The binder in this walk-through covers a patch of mixed character on its target, the anti-sigma-B factor antagonist from Pseudomonadota (the chain shown may be one domain of it). Part of the patch is helical and offers greasy side chains beside a negatively charged one. The rest is loop, with exposed backbone and more acidic residues. Every structure here is modelled, and every gain or loss in binding is a calculated forecast, not a laboratory result. Whether any of these designs really binds is unknown.

Target sequence: MDISLHEDGARCAVALAGALDIYAAESLRAALLDALSRHAALDLDLSGVDEIDSAGLQVLMAAKALAGAEGGELTMRGHSPAVLEVLELTRLQGYFGDPVVELGAAAREGN

The binder is a nanobody, a single antibody domain that usually grips its target through three loops, CDR1, CDR2 and CDR3. Both chains are numbered sequentially from their first residue.

Starting binder sequence: QVQLQESGGGLVQPGGSLRLSCAASGTTLRGKIMGWYRQAPGKERELVASIFTEDFINYAESVEGRFTISRDNVKNTLYLQMNSLKPEDTAMYYCRDVSTRSWGQGTQVTVSS

Predicted starting complex, target first:
Amino acid sequence: MDISLHEDGARCAVALAGALDIYAAESLRAALLDALSRHAALDLDLSGVDEIDSAGLQVLMAAKALAGAEGGELTMRGHSPAVLEVLELTRLQGYFGDPVVELGAAAREGN
Amino acid sequence: QVQLQESGGGLVQPGGSLRLSCAASGTTLRGKIMGWYRQAPGKERELVASIFTEDFINYAESVEGRFTISRDNVKNTLYLQMNSLKPEDTAMYYCRDVSTRSWGQGTQVTVSS
Repeated sequence: MDISLHEDGARCAVALAGALDIYAAESLRAALLDALSRHAALDLDLSGVDEIDSAGLQVLMAAKALAGAEGGELTMRGHSPAVLEVLELTRLQGYFGDPVVELGAAAREGN
Repeated sequence: QVQLQESGGGLVQPGGSLRLSCAASGTTLRGKIMGWYRQAPGKERELVASIFTEDFINYAESVEGRFTISRDNVKNTLYLQMNSLKPEDTAMYYCRDVSTRSWGQGTQVTVSS
């Protein structure tokens, strides 16, 4: 999987290409965490994602939750057919389209 | 090449049970997002059950409580246990590896007296 970053002030565009799977999950997690440490907003371009497994989806979920907990944002765009089907099948469109509501502030600090 | 082979379909009376199997080759099912779909004649293919992780499973409302999706990572096989079968469950059932967007060939389930 190829990860391309384009930084523009407070925002960072992140383009993903290839298989978003267990083999790519750690490098993606590291790249997203690093980008979030330097930018309040990430825009993920998913148009190049041709495969996604549970590990890849979980990295996206964790990154979304982290961005929201820190007062930033992570948005996704250009959803490929592979990503769209997974989100529909898992019923997770609302997770990514709406803020994650956590009960209590301690959950954020307990990262 | 990913290949999915369904088995376990057949003719069964209302109230009966069947277990469908989907054997995978060319891929491992561990960590894959998998689904069972069905298509009755003249109808659109519909999702029956999906598994994201062992703790995150969804069912169509029409089958919840009667069908159970599971996966055996050692045998590299996806299952659909179907209990309390009804005539409206009659369809061709398909296994899908949603992660790779691969389909099986299907297995027929017919529920008829």

On the target, the helical part of the patch includes S54, L57, Q58, A82, E85, V86, L89 and T90, and the loop part includes D50, E51, I52, D53 and R91. In the starting model, CDR1 placed I33 against D53, S54 and V86. CDR2 covered L89, T90 and their neighbors, with S50, F52, F56 and N58 all taking part. CDR3 brought R96 and R101 to the negative charge of E85, while V98 and S99 filled the space nearby. Two framework residues, Y37 and L47, also touched L89. This design was the first parent.

## Candidate 1: I33F + R96Q

The first candidate carried one substitution in CDR1 and one in CDR3. In the parent, I33 lay against the target's D53, S54 and V86, while R96 formed a salt bridge with E85 and rested on it. The predicted effect of the pair was negative, and the parent was kept. The model did not settle on a trustworthy placement for this variant, so its new contacts cannot be read. Glutamine has no charge to pair with E85, which may be part of the cause, but I33F was changed at the same time.

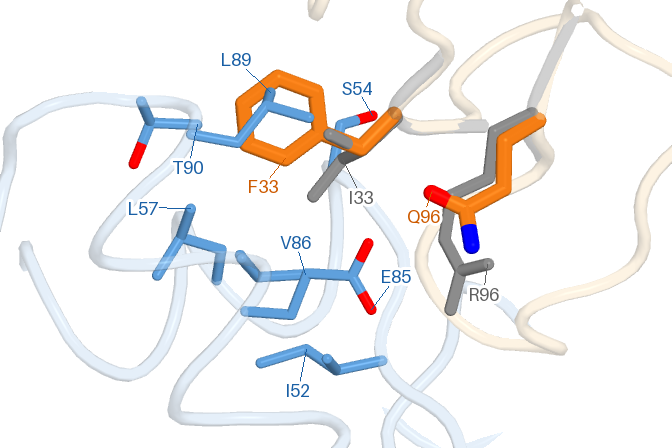
I33F and R96Q, with the variant laid onto the parent's pose; old side chains are gray, new ones orange, and the target's I52, S54, L57, E85, V86, L89 and T90 blue. Here and below, any dashes link polar atoms that lie close in one sampled model; the discussion ignores those that don't recur across predictions.

## Candidate 2: Y59E

Y59 sits at the end of CDR2. Its backbone, not its side chain, made a hydrogen bond to the target's R91. Y59E was disfavored by the calculation, and the parent stayed in place. No reliable position emerged for E59. The contacts do not explain this result: glutamate has the same backbone to offer, and its negative charge might have been expected to suit R91.

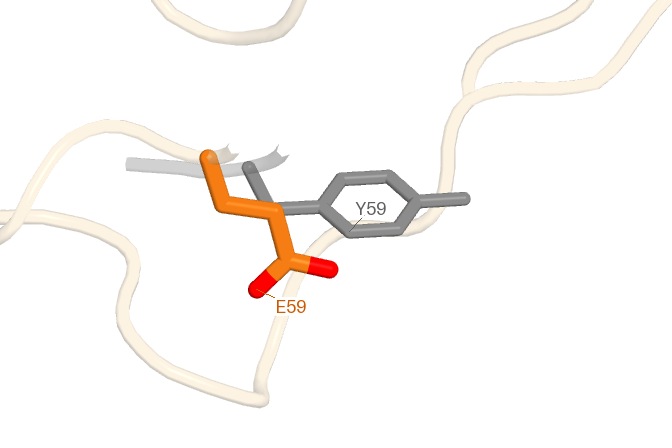
Y59E; no target residue is close enough to be drawn.

## Candidate 3: R96N

This candidate returned to R96 in CDR3, the partner of the target's E85, and changed nothing else. Asparagine is shorter than arginine and uncharged. Predicted binding was reduced, so the parent carried on. The model gave no dependable view of N96. The likely reason is the missing positive charge, without which no salt bridge to E85 can form.

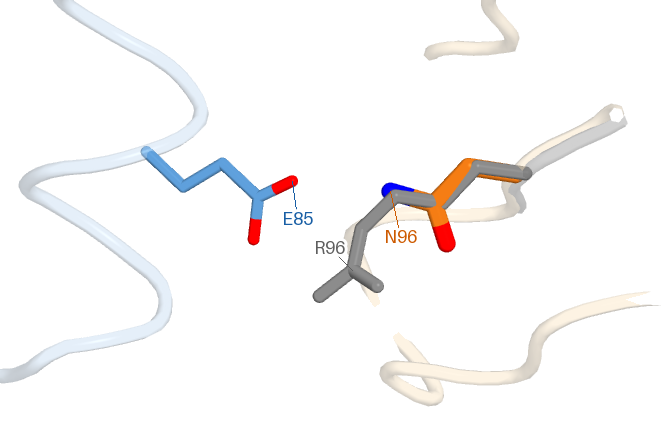
R96N, with the variant laid onto the parent's pose, beside the target's E85.

## Candidate 4: S50W + S99K

Two serines were replaced here. S50, in CDR2, used its side chain to hydrogen-bond to the backbone of the target's L89 and also touched that residue. S99, in CDR3, did much the same with the backbone of I52 while lying against D53. The pair was predicted to bind more weakly, and the parent was retained. Neither new side chain could be placed with confidence. Both substitutions put a much larger group where a small one had been, but the test cannot show which one did the harm, or whether size was the cause.

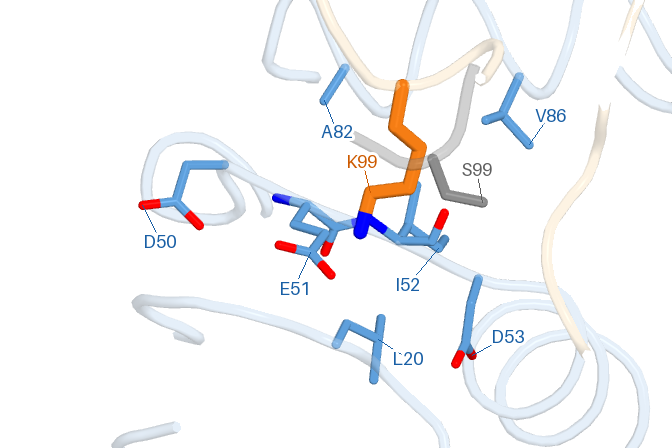
S99K, with the variant laid onto the parent's pose, near the target's L20, D50, E51, I52, D53, A82 and V86.

## Candidate 5: F52M

F52, in CDR2, had the broadest reach of any binder residue, touching the target's S54, L57, Q58, M61, T90 and L92. Methionine is also greasy, but slimmer and more flexible. The calculation favored F52M, and the variant became the new parent. M52 kept contact with only S54 and L57, so the count of neighbors does not account for the gain. A flexible chain may simply fit this spot with less strain than a rigid ring.

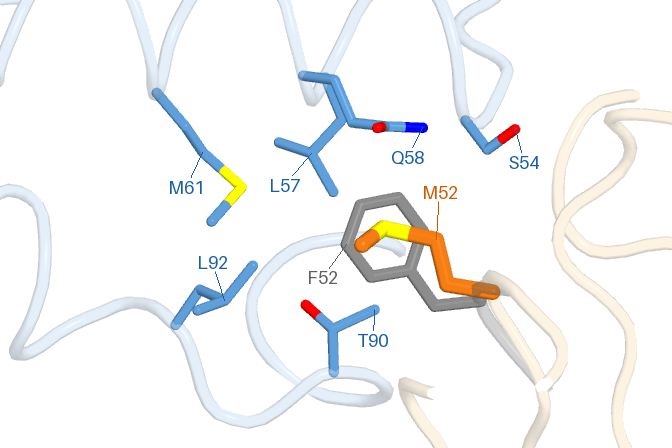
F52M, with the target's S54, L57, Q58, M61, T90 and L92.

## Candidate 6: S50L + V98L

S50 still hydrogen-bonded to the backbone of the target's L89, and V98, in CDR3, nestled against E85, V86 and L89. Leucine was substituted at both positions. Predicted binding was reduced, and the parent held its place. The model left both leucines without a firm location. The contacts offer no clear reason, since greasy side chains would seem at home near L89, and the two effects cannot be separated.

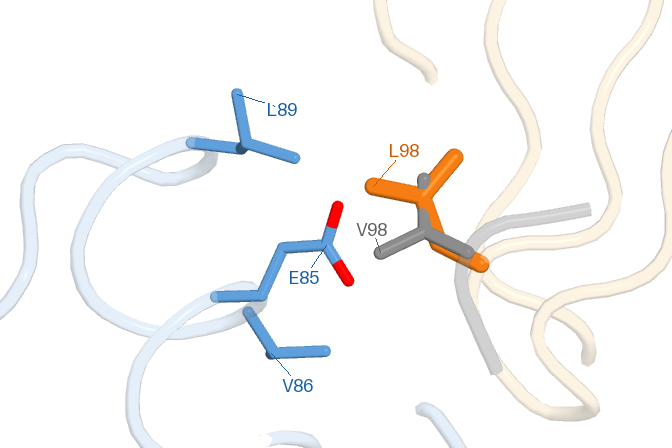
V98L, with the target's E85, V86 and L89.

## Candidate 7: I33Q + F56E

I33 occupied the same site in CDR1, against the target's D53, S54 and V86. F56, in CDR2, touched T90 and L92. Both greasy residues were exchanged for polar ones, and glutamate also carries a negative charge. The predicted effect was strongly negative, and the parent was unchanged. No trustworthy arrangement was found for either new residue. Glutamine is probably a poor match for greasy V86, though how much of the loss belongs to F56E is unknown.

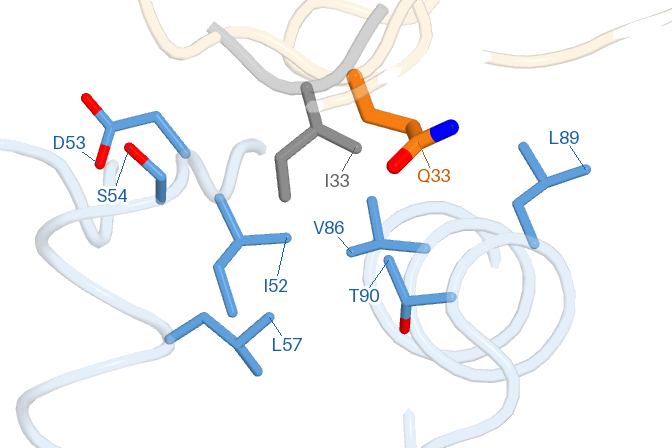
I33Q, with the target's I52, D53, S54, L57, V86, L89 and T90.

## Candidate 8: S50F

Here S50 was changed alone, putting its side-chain hydrogen bond to the backbone of the target's L89 at stake. Phenylalanine is large, aromatic and unable to make that bond. The variant was predicted to bind more tightly and became the new parent. F50 lay against both L89 and T90, and its wider greasy surface may have repaid the lost bond. Contacts shifted elsewhere too. S99 gained a backbone-to-backbone hydrogen bond with I52, and T100 met E51, while Y37 let go of L89, F56 of L92 and V98 of V86.

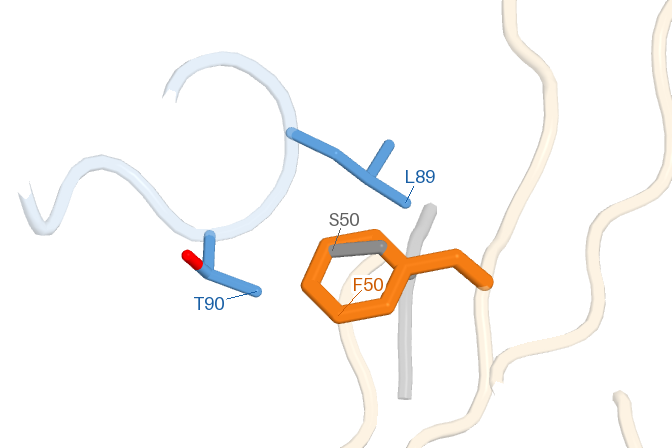
S50F, with the target's L89 and T90.

## Candidate 9: T53G + F56W + R96Y

Three substitutions arrived together. T53, in CDR2, only grazed the target's S54 and Q58. F56 touched T90, and R96 held its salt bridge with E85. The calculation disfavored the trio by a large margin, so the parent remained. None of the three new residues had a position worth interpreting. Tyrosine lacks the positive charge that paired with E85, a plausible contributor, but the shares of T53G and F56W are hidden.

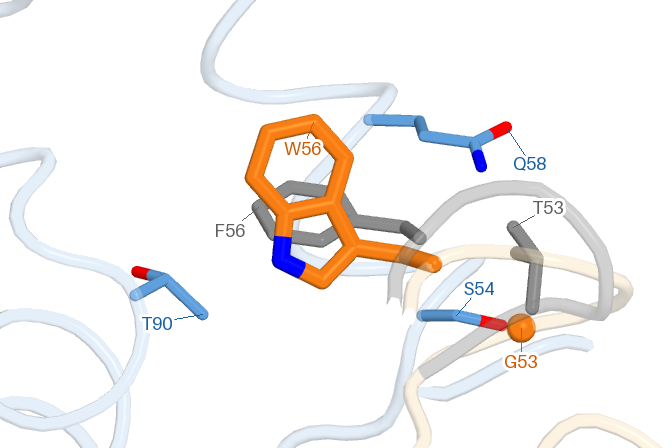
T53G and F56W, with the variant laid onto the parent's pose, near the target's S54, Q58 and T90.

## Candidate 10: M34L + F56N

M34, in CDR1, had no lasting contact with the target, whereas F56 rested on T90. The first substitution exchanged one greasy residue for another, and the second replaced an aromatic ring with a small polar group. Predicted binding was improved, and this candidate became the parent. Neither L34 nor N56 showed a stable contact with the target, and M52 lost its touch on S54. The contacts therefore do not explain the gain, and it cannot be assigned to either substitution.

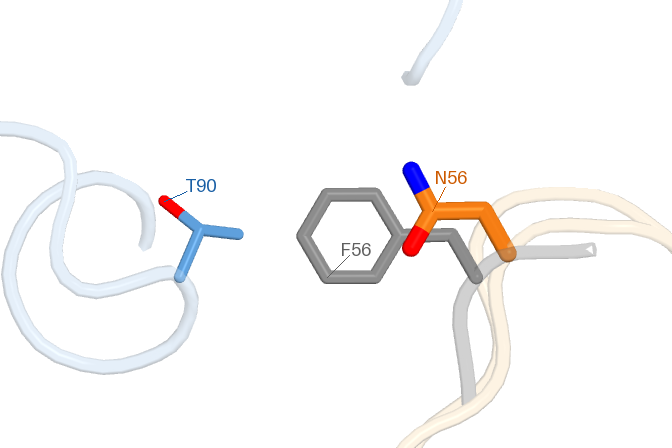
F56N, with the target's T90.

## Candidate 11: V98A

V98 now lay against the target's E85 and L89. Alanine removes most of that side chain. On its own, V98A was predicted to bind more weakly, and the parent was kept. A98 still touched E85 but no longer reached L89, as might be expected of a smaller residue. In addition, R101 lost a salt bridge with E85, while M52 recovered its contact with S54.

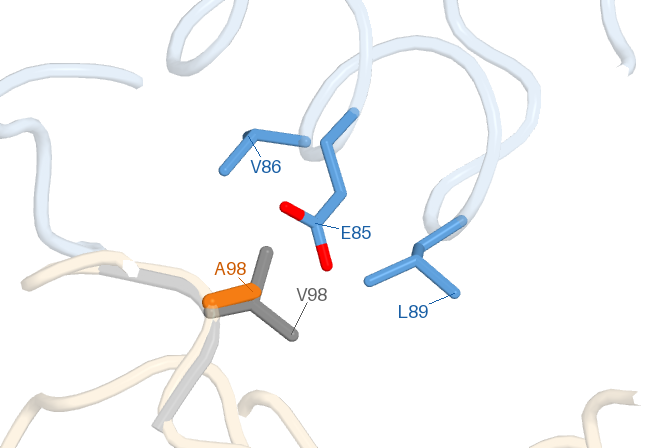
V98A, with the old binder laid onto the new pose, and the target's E85, V86 and L89.

## Candidate 12: R96L

R96 was tested alone again, with its salt bridge to the target's E85 intact in the parent. Leucine is greasy and uncharged. The predicted effect was negative, and large, so the parent stayed. The model could not fix L96 in place with any certainty. A greasy side chain cannot answer the charge of E85, which is the simplest explanation.

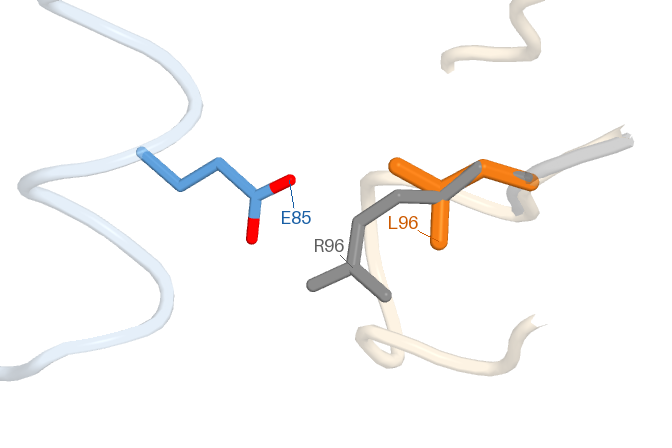
R96L, with the variant laid onto the parent's pose, beside the target's E85.

## Candidate 13: R30S + F50S + V98A

This candidate changed all three loops' surroundings at once. R30, in CDR1, had no steady contact with the target. F50 lay against L89 and T90, and V98 against E85 and L89. The combination was strongly favored by the calculation and became the new parent. S50 again hydrogen-bonded through its side chain to the backbone of L89, and A98 touched E85. I33 now reached L89 as well, Y37 hydrogen-bonded to E85, and M52 met S54. In exchange, G31 lost one of its backbone hydrogen bonds to S54, S99 lost its backbone-to-backbone bond with I52, and T100 left E51. Smaller side chains at 50 and 98 may have let the neighbors settle better, but the credit cannot be divided among the three.

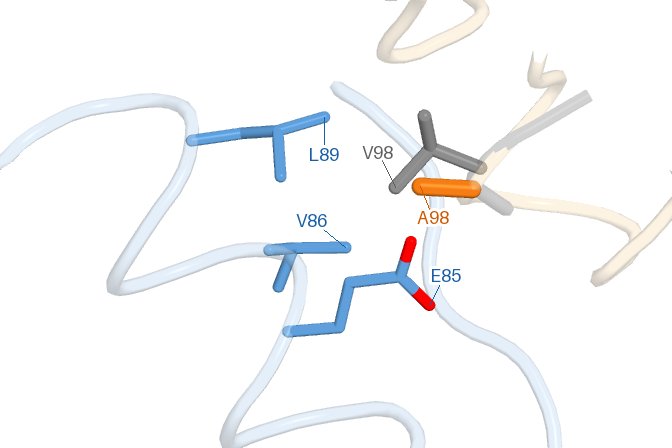
V98A, with the target's E85, V86 and L89.

## Candidate 14: R101K

In this parent, R101 of CDR3 lay against the target's A82. Lysine keeps the positive charge in a differently shaped side chain. Predicted binding was essentially unchanged, and the parent was not replaced. K101 hydrogen-bonded to the backbone of D50 instead of resting on A82. One modest contact was probably traded for another.

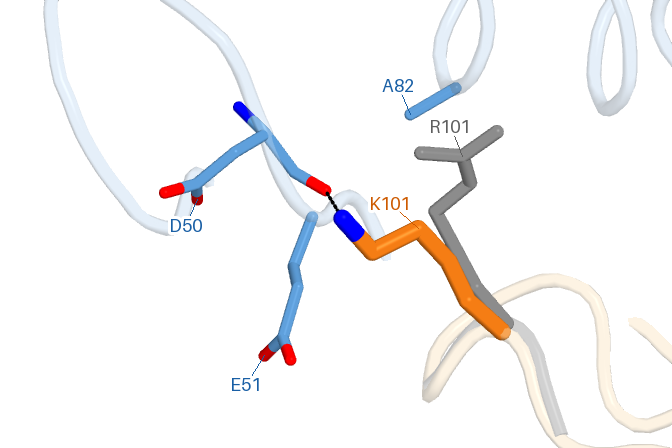
R101K, with the old binder laid onto the new pose, and the target's D50, E51 and A82.

## Candidate 15: S50W + A98N

S50 hydrogen-bonded to the backbone of the target's L89, and A98 touched E85. Both small residues were replaced by larger ones. The pair was predicted to bind far more weakly, and the parent survived. Neither W50 nor N98 could be located reliably. Crowding is a fair guess in this parent, although the two substitutions were not tested apart.

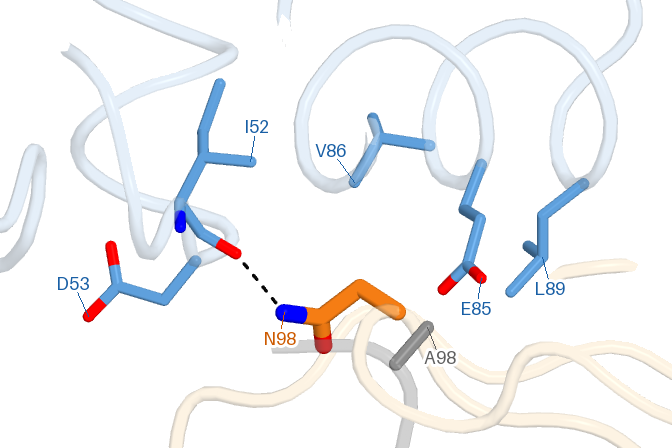
A98N, with the target's I52, D53, E85, V86 and L89.

## Candidate 16: N58Y + R96K

N58, in CDR2, used its side chain to hydrogen-bond to the backbone of the target's L89 and also lay against R91. R96 kept its salt bridge with E85. The calculation disfavored this pair heavily, and the parent was retained. Y58 hydrogen-bonded to R91 and rested on it, and K96 preserved the salt bridge, so a missing charge is not the explanation. However, N58's bond to L89 was gone, N56 lost its contact and hydrogen bond with T90, and Y37 lost its bond to E85. Those lost polar contacts are the likelier cause, with neither substitution singled out.

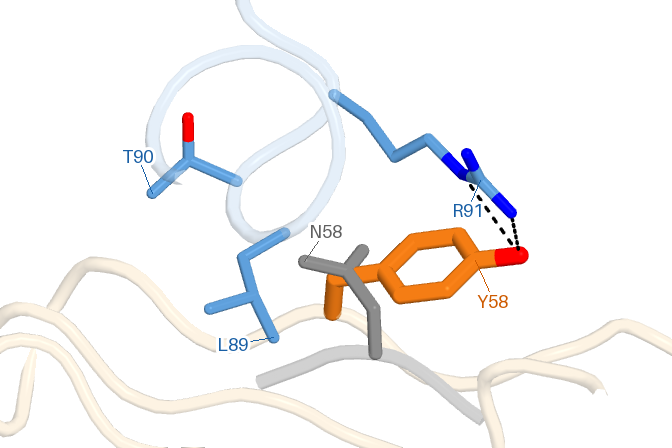
N58Y, with the target's L89, T90 and R91.

## The best design and what this target wants

The best design overall was candidate 13, predicted to bind far more tightly than the starting binder. It differs from the start by R30S, M34L, F52M, F56N and V98A, with serine restored at position 50.

Final binder sequence: QVQLQESGGGLVQPGGSLRLSCAASGTTLSGKILGWYRQAPGKERELVASIMTEDNINYAESVEGRFTISRDNVKNTLYLQMNSLKPEDTAMYYCRDASTRSWGQGTQVTVSS

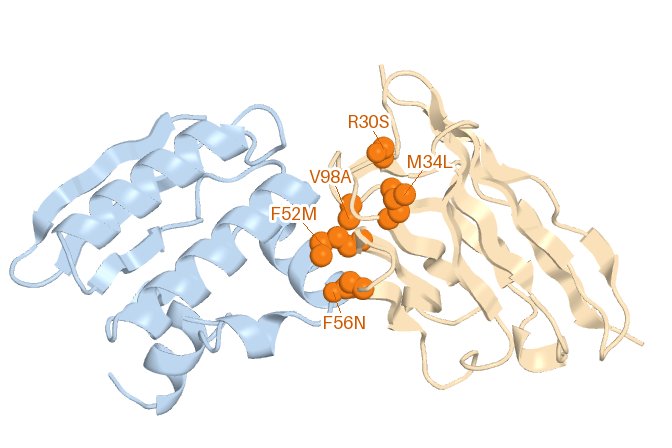
The whole final complex, with the target pale blue, the binder pale orange, and the side chains that differ from the start shown as orange spheres.

The clearest lesson concerns the target's E85. The predictions favor a positive charge at binder position 96: asparagine and leucine each failed there alone, and glutamine and tyrosine failed in company. Lysine kept the salt bridge but was tried only beside N58Y, so its worth is unsettled. At position 101, arginine and lysine were interchangeable.

Around L89 and T90, the predictions favor small or polar side chains that can reach the target's backbone: S50, N56 and N58 all do so in the final model. Position 50 depends on its surroundings, since phenylalanine helped in an earlier parent, yet serine belongs to the best combination. Tryptophan and leucine there appeared only in losing pairs. Position 98 is similar. Alanine was disfavored alone beside F50 but belongs to the winning trio, while leucine and asparagine came only in pairs that lost.

Greasy contacts still matter. I33 serves the V86 and L89 region, and both pairs that replaced it fared worse. At position 52, flexible methionine was favored over phenylalanine in a direct test. Y59 is best left alone, though the reason is unclear. What to avoid, then, is losing the charge opposite E85, and assuming that a larger side chain or a longer list of contacts means tighter predicted binding.